A minibinder against GrpE

The target was the protein GrpE from a Marinimicrobia bacterium, possibly just one domain of it: MSKKNNSKKKKTNTAIVKELKQELESFKNKNISLLAEFDNYKKRTSKQIDNIRKYEGENAFKSILKILDDIERVINTKNNNIDSMINGIELIKTKFVNILKDLGVENFDSLNEKFNPDFHEAIMTKKSKKKSGIVLEEYEKGYTLHDKVLRHSKVIVGE

The starting design was an 84-residue minibinder: SNLSPGERERQRAQYFARAADYLDRAKEVLSKFRDEVRAEAFQRANGLPGPGVRSLAQVEKDLKATLREVKDLAEQAADQIRKA

Structure prediction before any mutation:
């Protein structure tokens, strides 16, 4: 590409090179400064996120301990009605699941899904003409933390 | 061995997920007992020997043991927070 209509063509080549070198050095210095600022921002933001997660974990733990105290009260109260005890445990589990959800911890449903090794760990297979490659049973629930797999579900898959 | 804050969060979450498993087992203990009582009542109404029913005291013992596991796992999660 020929760029001969630039006003700088009236200068000596040595003067043009000197000016370009000065501009290059200025851009290098600006780039270094911007990279340092960005790195400091990344470090500060990462630390702030980590502190928030730690604080939320401590609050959730205290809430879980209160739920455990409620469970102990249910057990230590003489109960003659099994359905009432089942309903009490259901309520406590609902509270516990809500606390885990606030921490970003959620289970996922594997039943009747196509087997996917990213989410499922097959522990056994069973013959099934209609559900080959499909999760037939969920032996252990899988969980995600912040939408990333924390624990694979343990499943039985059709073959 | 110095876990990152993200790795510590994962460790805590794993203890909580396992504690949730034990809450599901607690429900299963009670549901199985209810089903045993219902099966016994049905067999007796039809003049048949029932399958047998565990005592309520044994069910309470199994439930308490299961809920102690929940407590222990929650305490392990707390220890991960304190070590940070």
């Amino acid at each position: 590409m020929s760029k001969k209509n630039n006003s700088k063509k009236k200068k000596t080549n040595t003067a043009i090179v000197k000016e370009l070198k000065q501009e290059l050095e200025s851009f290098k210095n600006k780039n270094i400064s911007l990279l340092a600022e960005f790195d400091n921002y990344k470090k500060r933001t990462s630390k702030q996120i980590d502190n928030i997660r730690k604080y939320e974990g401590e609050n959730a733990f205290k809430s879980i301990l209160k739920i455990l105290d409620d469970i102990e009260r249910v057990i230590n109260t003489k109960n003659n009605n099994i359905d009432s005890m089942i309903n009490g445990i259901e309520l406590i589990k609902t509270k516990f699941v809500n606390i885990l959800k606030d921490l970003g911890v959620e289970n996922f449903d594997s039943l009747n899904e196509k087997f996917n090794p990213d989410f499922h760990e097959a522990i056994m297979t069973k013959k099934s003409k209609k559900k080959s490659g499909i999760v037939l049973e969920e032996y252990e629930k899988g969980y995600t933390l912040h939408d990333k797999v924390l624990r694979h579900s343990k499943v039985i898959v059709g073959e | 061995s110095n876990l990152s804050p993200g790795e510590r969060e994962r460790q805590r979450a794993q203890y909580f997920a396992r504690a949730a498993d034990y809450l599901d087992r607690a429900k299963e203990v009670l549901s199985k007992f209810r089903d045993e009582v219902r099966a016994e009542a049905f067999q007796r109404a039809n003049g048949l020997p029932g399958p047998g029913v565990r005592s309520l005291a044994q069910v309470e013992k199994d439930l308490k043991a299961t809920l102690r596991e929940v407590k222990d796992l929650a305490e392990q999660a707390a220890d991960q927070i304190r070590k940070a």

Let's begin with the site. The binder's first helix ran from a patch around target Y143, L145 and L150, past F96 and L100, to I82 and I86, with charged target residues such as E90 and K93 alongside. Its second helix lay against target F61, L68, I71 and I75. Every structure and binding effect here was computed, not measured. Each mutant was compared with the best design so far, which we'll call the parent sequence.

1. With D24N/L67Q, the predicted association deteriorated sharply. Binder D24 had formed salt bridges with target K93 and K141, and binder L67 had rested against target I71 and I75. The mutant could not be placed reliably. Losing a charge and making a greasy contact polar could each have hurt, and we can't separate them.

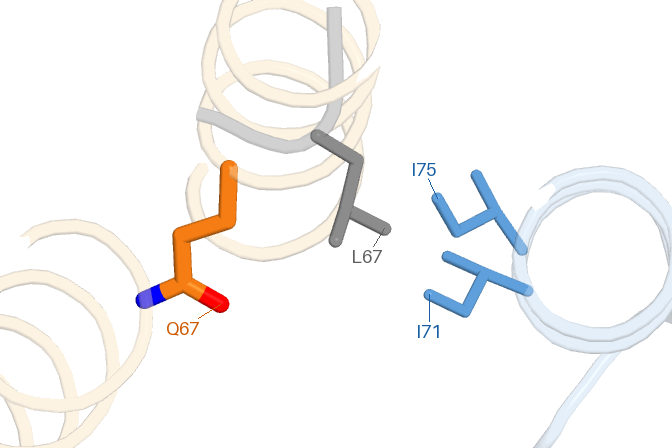
L67Q laid onto the parent's pose beside target I71 and I75, with the old side chain gray, the new one orange and target residues blue. Here and below, any dashes link polar atoms that lie close in one sampled model; the discussion ignores those that don't recur across predictions.

2. The K64L form was predicted to perform worse than the parent sequence. On the second helix, lysine and leucine both touched target I75, so the contacts didn't explain the loss. A more hydrophobic side chain was no automatic gain beside a hydrophobic neighbor.

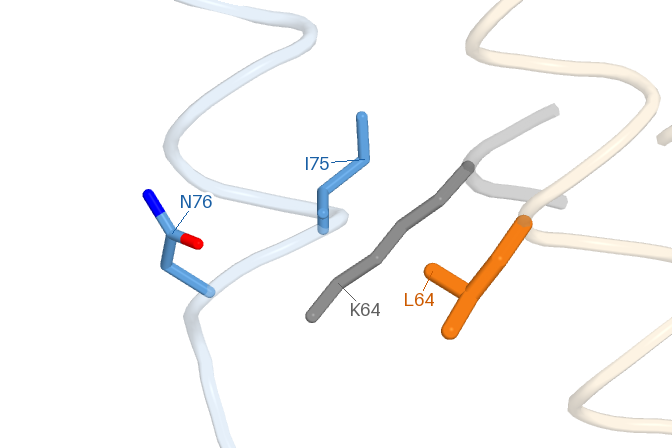
K64L with target I75 and N76.

3. Here F16L raised predicted binding. On the first helix, phenylalanine had touched target I64, L100 and L103, whereas leucine met F96 and L100. The smaller side chain may have let the helices settle better, since binder E75 and R82 now reached target L68 and F61, respectively, although binder R10 lost a backbone hydrogen bond. F16L was carried forward.

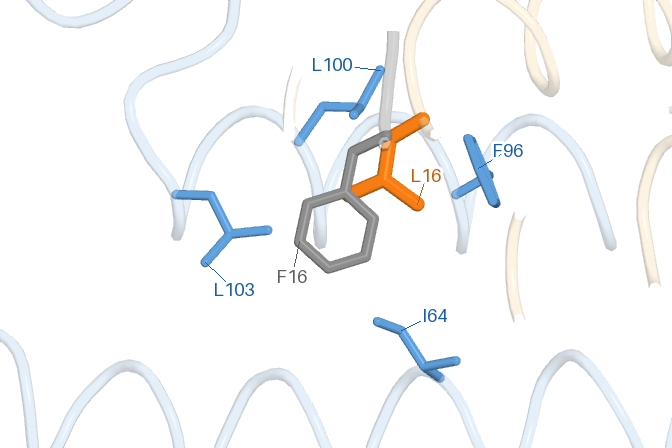
F16L with target I64, F96, L100 and L103.

4. With A17F, the modelled association seemed to hold. The new ring kept alanine's contact with target Y143 and added L150 and R151. However, binder A13 lost target L145 and L150, and binder A20 lost target F96, so the extra bulk perhaps just traded one set of contacts for another. The parent sequence stayed.

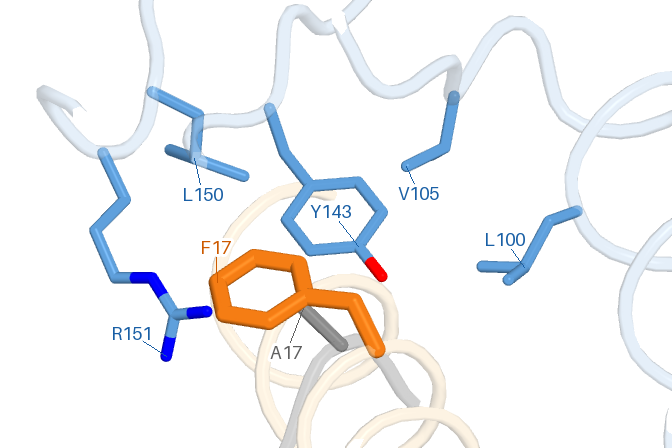
A17F with target Y143, L150 and R151.

5. The A19Q form performed far worse than its parent in the prediction. Binder A19 had sat against the ring of target F96, and with glutamine there was no trustworthy model of the complex. Presumably a longer, polar side chain suited that close, nonpolar spot poorly.

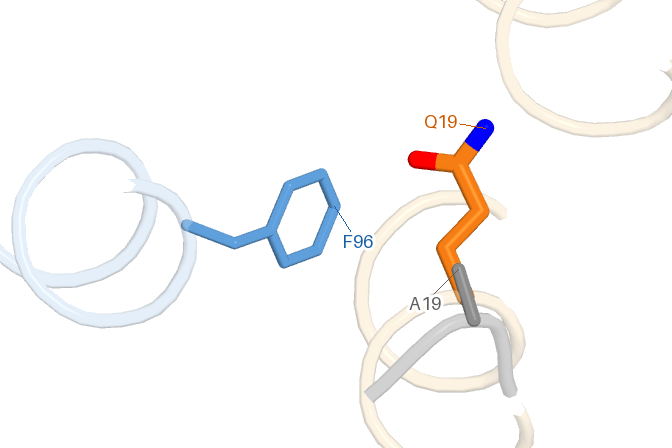
A19Q with target F96.

6. Here A20I increased computed binding. Alanine had reached only target F96, while isoleucine also lay against K93, V97 and L100. Next door, binder L23 picked up target I89, and binder D24 pressed against target K93. The branched hydrocarbon seems to have filled space that a methyl group left empty, and A20I joined F16L in the parent sequence.

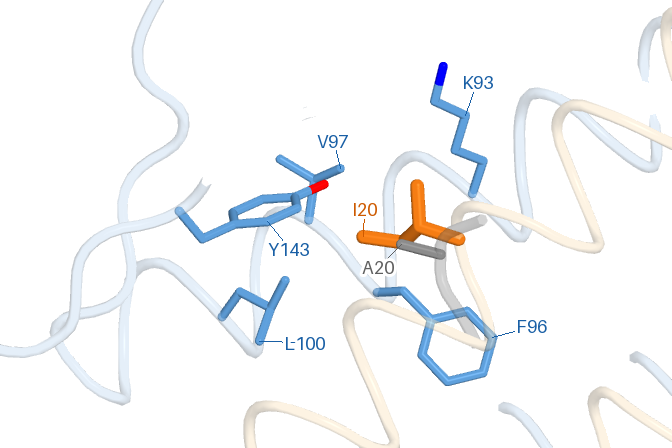
A20I with target K93, F96, V97 and L100.

7. With I20L/V70I, the predicted association weakened greatly. Binder L20 kept target V97 and reached Y143, but gave up K93, F96 and L100. On the second helix, V70 had touched target F96, whereas I70 only grazed target L68. Both positions thus lost the same aromatic ring, and either mutation could have been responsible.

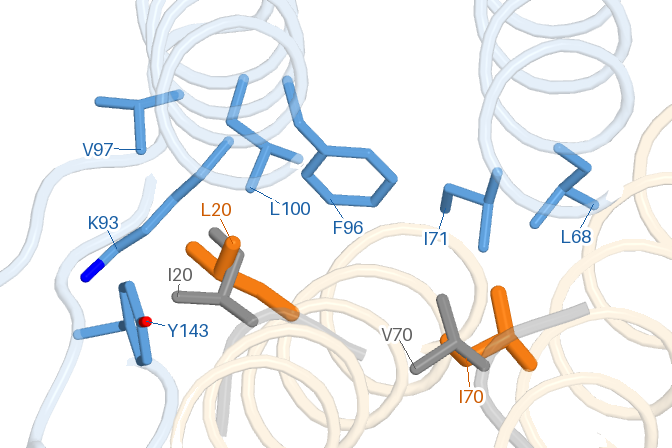
I20L/V70I with target L68, F96, V97, L100 and Y143.

8. The L23Q form was expected to bind far less well than the parent sequence. Binder L23 had nestled among target I89, I92, K93 and F96, and the mutant's placement was uncertain. An amide gives up hydrogen bonds to water when buried, and this largely hydrocarbon pocket probably offered little in return.

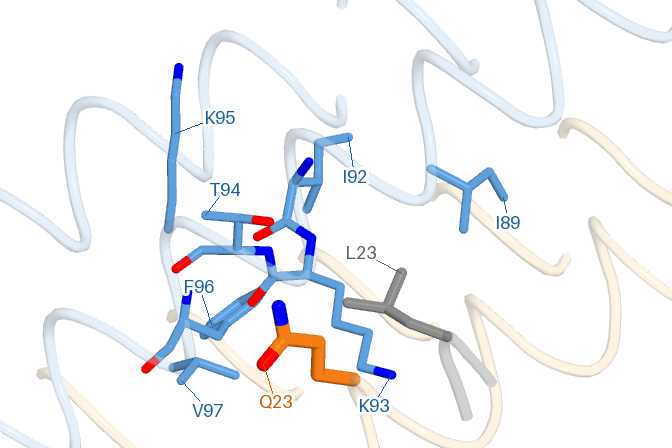
L23Q laid onto the parent's pose, with target I89, I92, K93 and F96.

9. Here A78R kept predicted binding steady. Alanine on the second helix had touched target F61 and I64, and arginine added L68. Its long stem can lie on a greasy surface while the charged tip stays in water, which may explain the tolerance. The mutation was not kept.

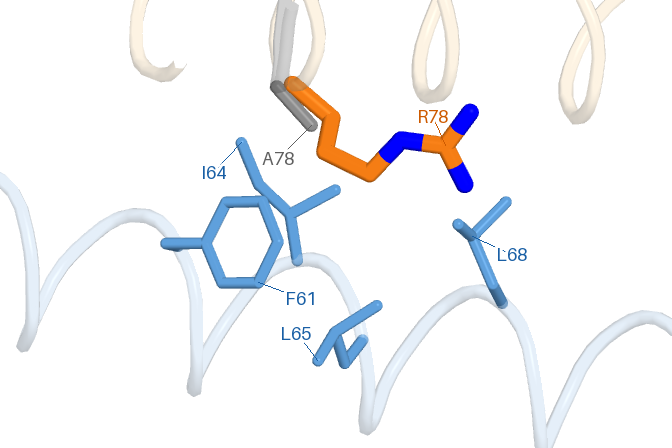
A78R with target F61, I64 and L68.

10. With L30A, the computed association seemed about the same. Leucine, late in the first helix, had met target M85, I86 and I89, while alanine touched I82 and I86. Bulk apparently mattered little at this end of the interface, but the parent sequence retained its leucine.

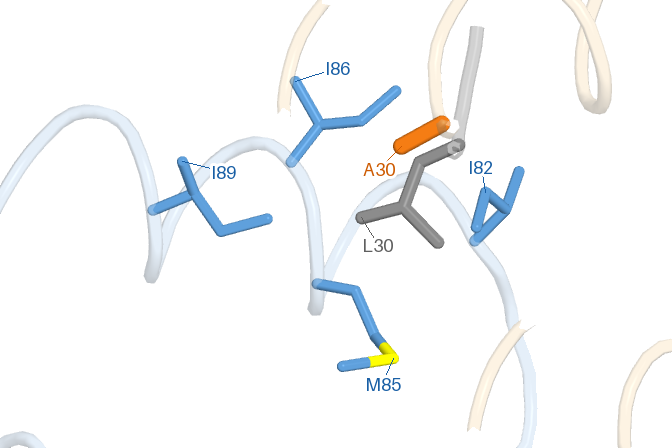
L30A with target I82, M85, I86 and I89.

11. The I81L form was predicted to perform on a par with its parent. Near the end of the second helix, both isomers lay against target G57, A60 and F61. This patch seemed indifferent to where the side chain branched, and I81 stayed.

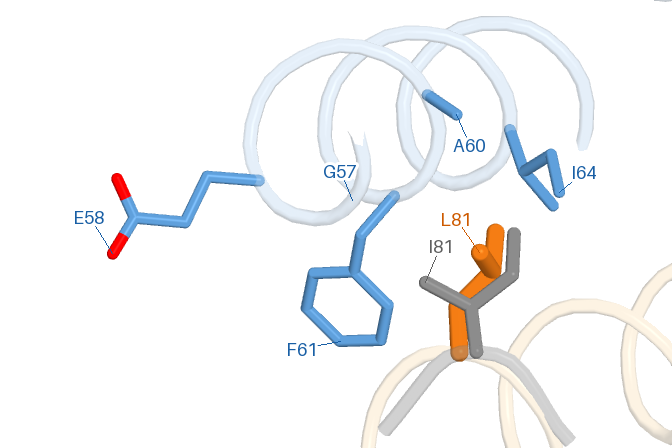
I81L with target G57, A60 and F61.

12. Here I20A/E75R lowered predicted binding. Binder position 20 fell back to touching only target F96, and binder R75 hardly reached target L68, where glutamate had rested. Undoing the earlier gain from isoleucine probably contributed, though the charge reversal was never tried alone.

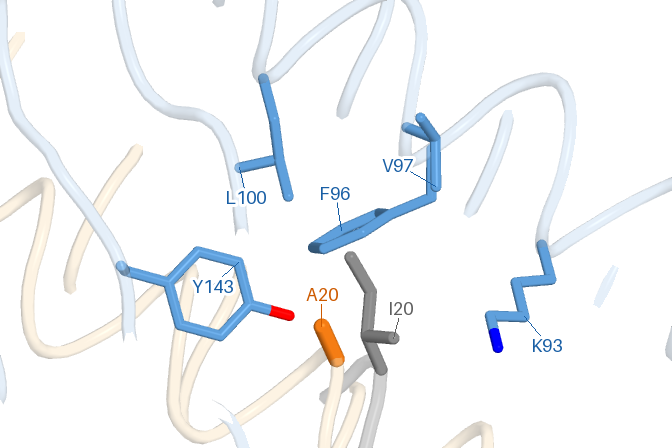
I20A with target K93, F96, V97 and L100.

13. With A19L, the modelled association deteriorated. Leucine still touched target F96, as alanine had, but binder I20, D24 and V70 lost contacts with target V97, K93 and F96, respectively. Since glutamine had also fared poorly, the likely problem at position 19 was size, with a larger side chain propping the surfaces apart.

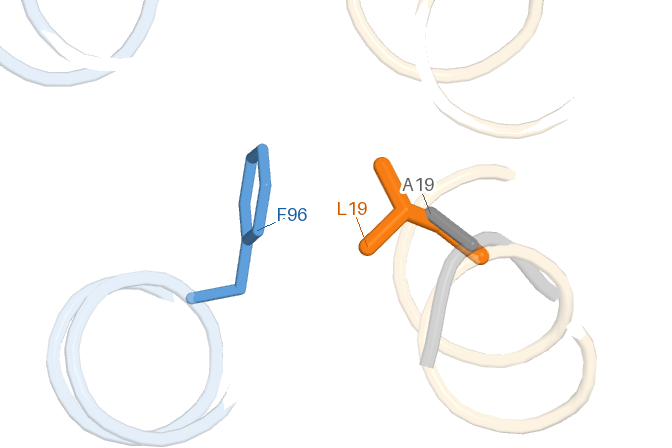
A19L with target F96.

14. The A17G/I20M form came out worse than the parent sequence in the prediction. Glycine only brushed target Y143, where alanine had packed, and methionine kept target K93 and F96 but lost V97 and L100. Glycine tends to destabilize helices, and flexible methionine may have filled the pocket less snugly; either could account for the result.

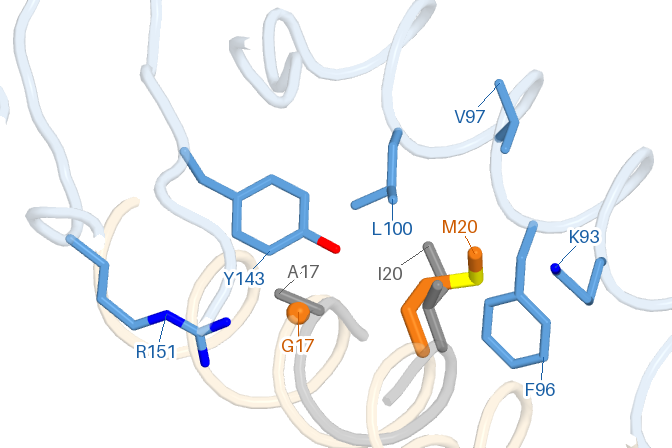
A17G/I20M with target K93, F96, V97, L100 and Y143.

15. Here E9R left computed binding essentially unchanged. Early in the first helix, glutamate had touched target L145 and hydrogen-bonded to H146. Arginine lost both and sat near the like charge of target R53. That this cost nothing evident suggests the hydrogen bond was dispensable. E9 remained in the parent sequence.

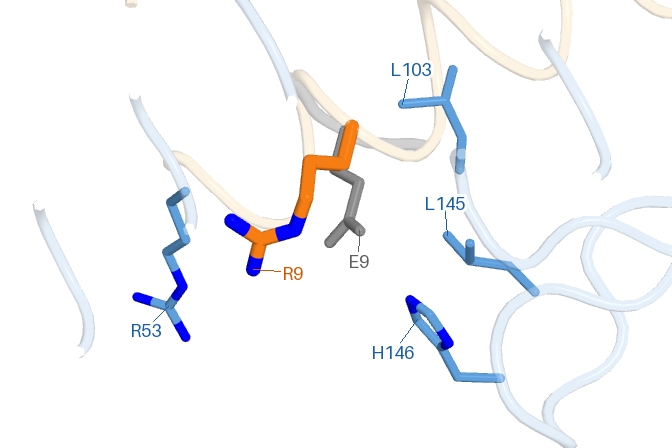
E9R with target R53, L145 and H146.

16. With V70L, the predicted association fell steeply. Leucine kept valine's contact with target F96 and added I71, but binder D24 stopped packing against target K93, and binder K64 lost a hydrogen bond to the backbone of target I75. Isoleucine here had also been part of a large loss, so there may have been no room for anything bigger than valine.

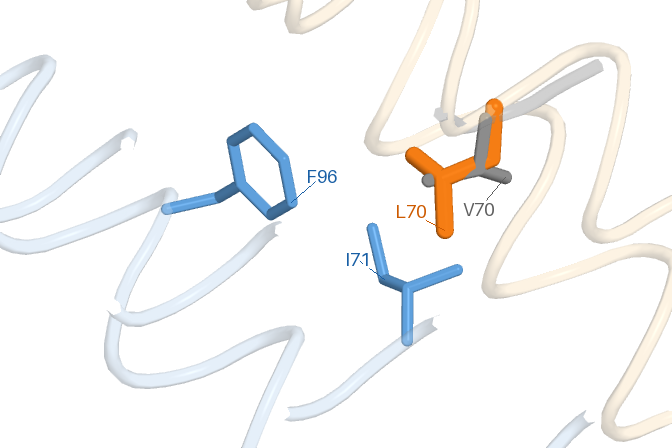
V70L with target I71 and F96.

17. The E9M form was predicted to perform worse than its parent. Methionine touched target L103 in place of L145 and H146. Because arginine had given up the same partners without penalty, the contacts didn't explain this loss. Perhaps the position simply preferred a charged, water-loving side chain.

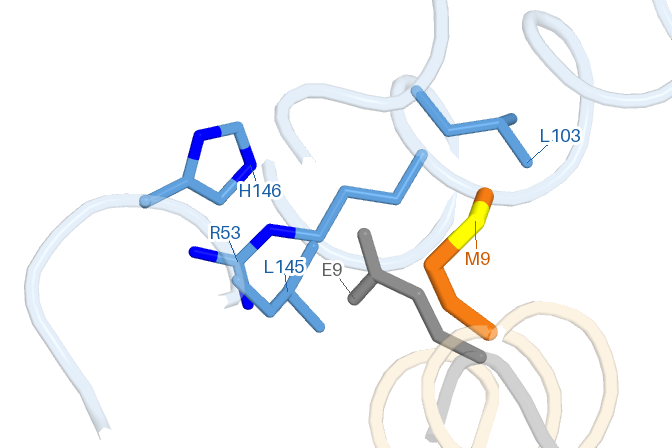
E9M with target L103, L145 and H146.

18. Here K27L/L63K raised predicted binding. Binder L27 gave up lysine's salt bridge with target E90 but lay against I86, I89 and E90. Binder position 63 left target M85 and I89, and its new lysine touched target N80 and I82, hydrogen-bonding to the N80 backbone. Leucine plausibly suited the greasy helix face, and lysine the polar loop. However, the whole binder shifted, with its L23 moving from target I92 and K93 to I71, so neither mutation could be credited alone. Both were kept.

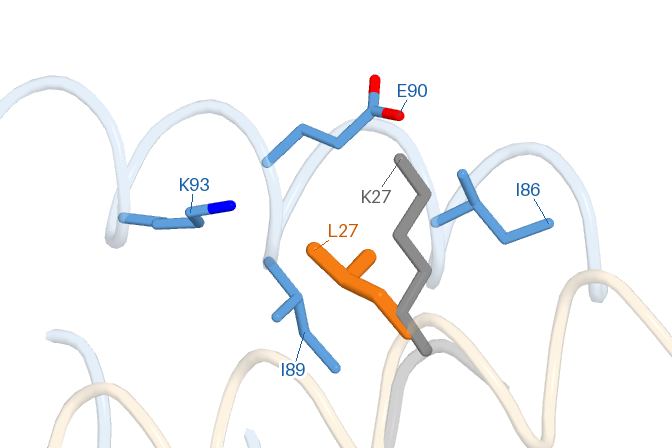
K27L with target I86, I89, E90 and K93.

The best design, F16L/A20I/K27L/L63K, had a confidently modelled interface and was predicted to bind far better than the start: SNLSPGERERQRAQYLARAIDYLDRALEVLSKFRDEVRAEAFQRANGLPGPGVRSLAQVEKDKKATLREVKDLAEQAADQIRKA

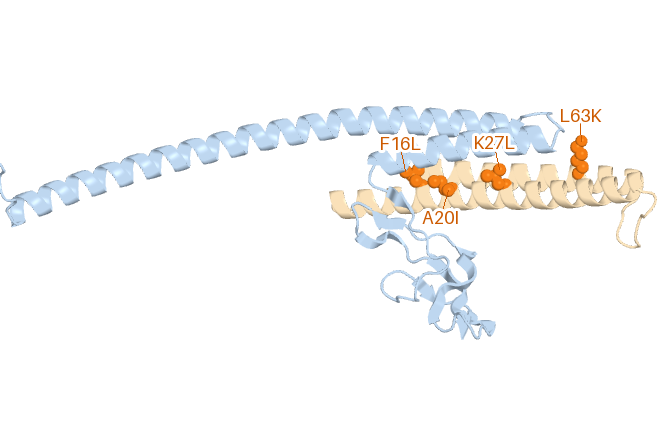
The final complex, with the target pale blue, the binder pale orange and side chains that differ from the start as orange spheres.

So what did this target want? The predictions favored a closely fitted hydrophobic core around target F96 and L100, built from leucine at binder position 16, alanine at 19 and isoleucine at 20. Leucine at 23 continued that surface toward target I89. Beyond it, they favored binder L27 and K63 as a pair, facing the helix around target I86 and the loop at target N80.

Polar contacts lined the edge: binder D24 with target K93 and K141, binder D21 with target R151, and binder R38 with target D83, though none was tested alone. Binder positions 17, 30, 78 and 81 tolerated the single substitutions tried, at least before the binder shifted.

The predictions argued against enlarging binder A19 or V70, putting glutamine at 23, or replacing the charged E9 and K64 with hydrophobic residues. Overall, they favored greasy side chains sized to fit the center, with charged ones at the rim.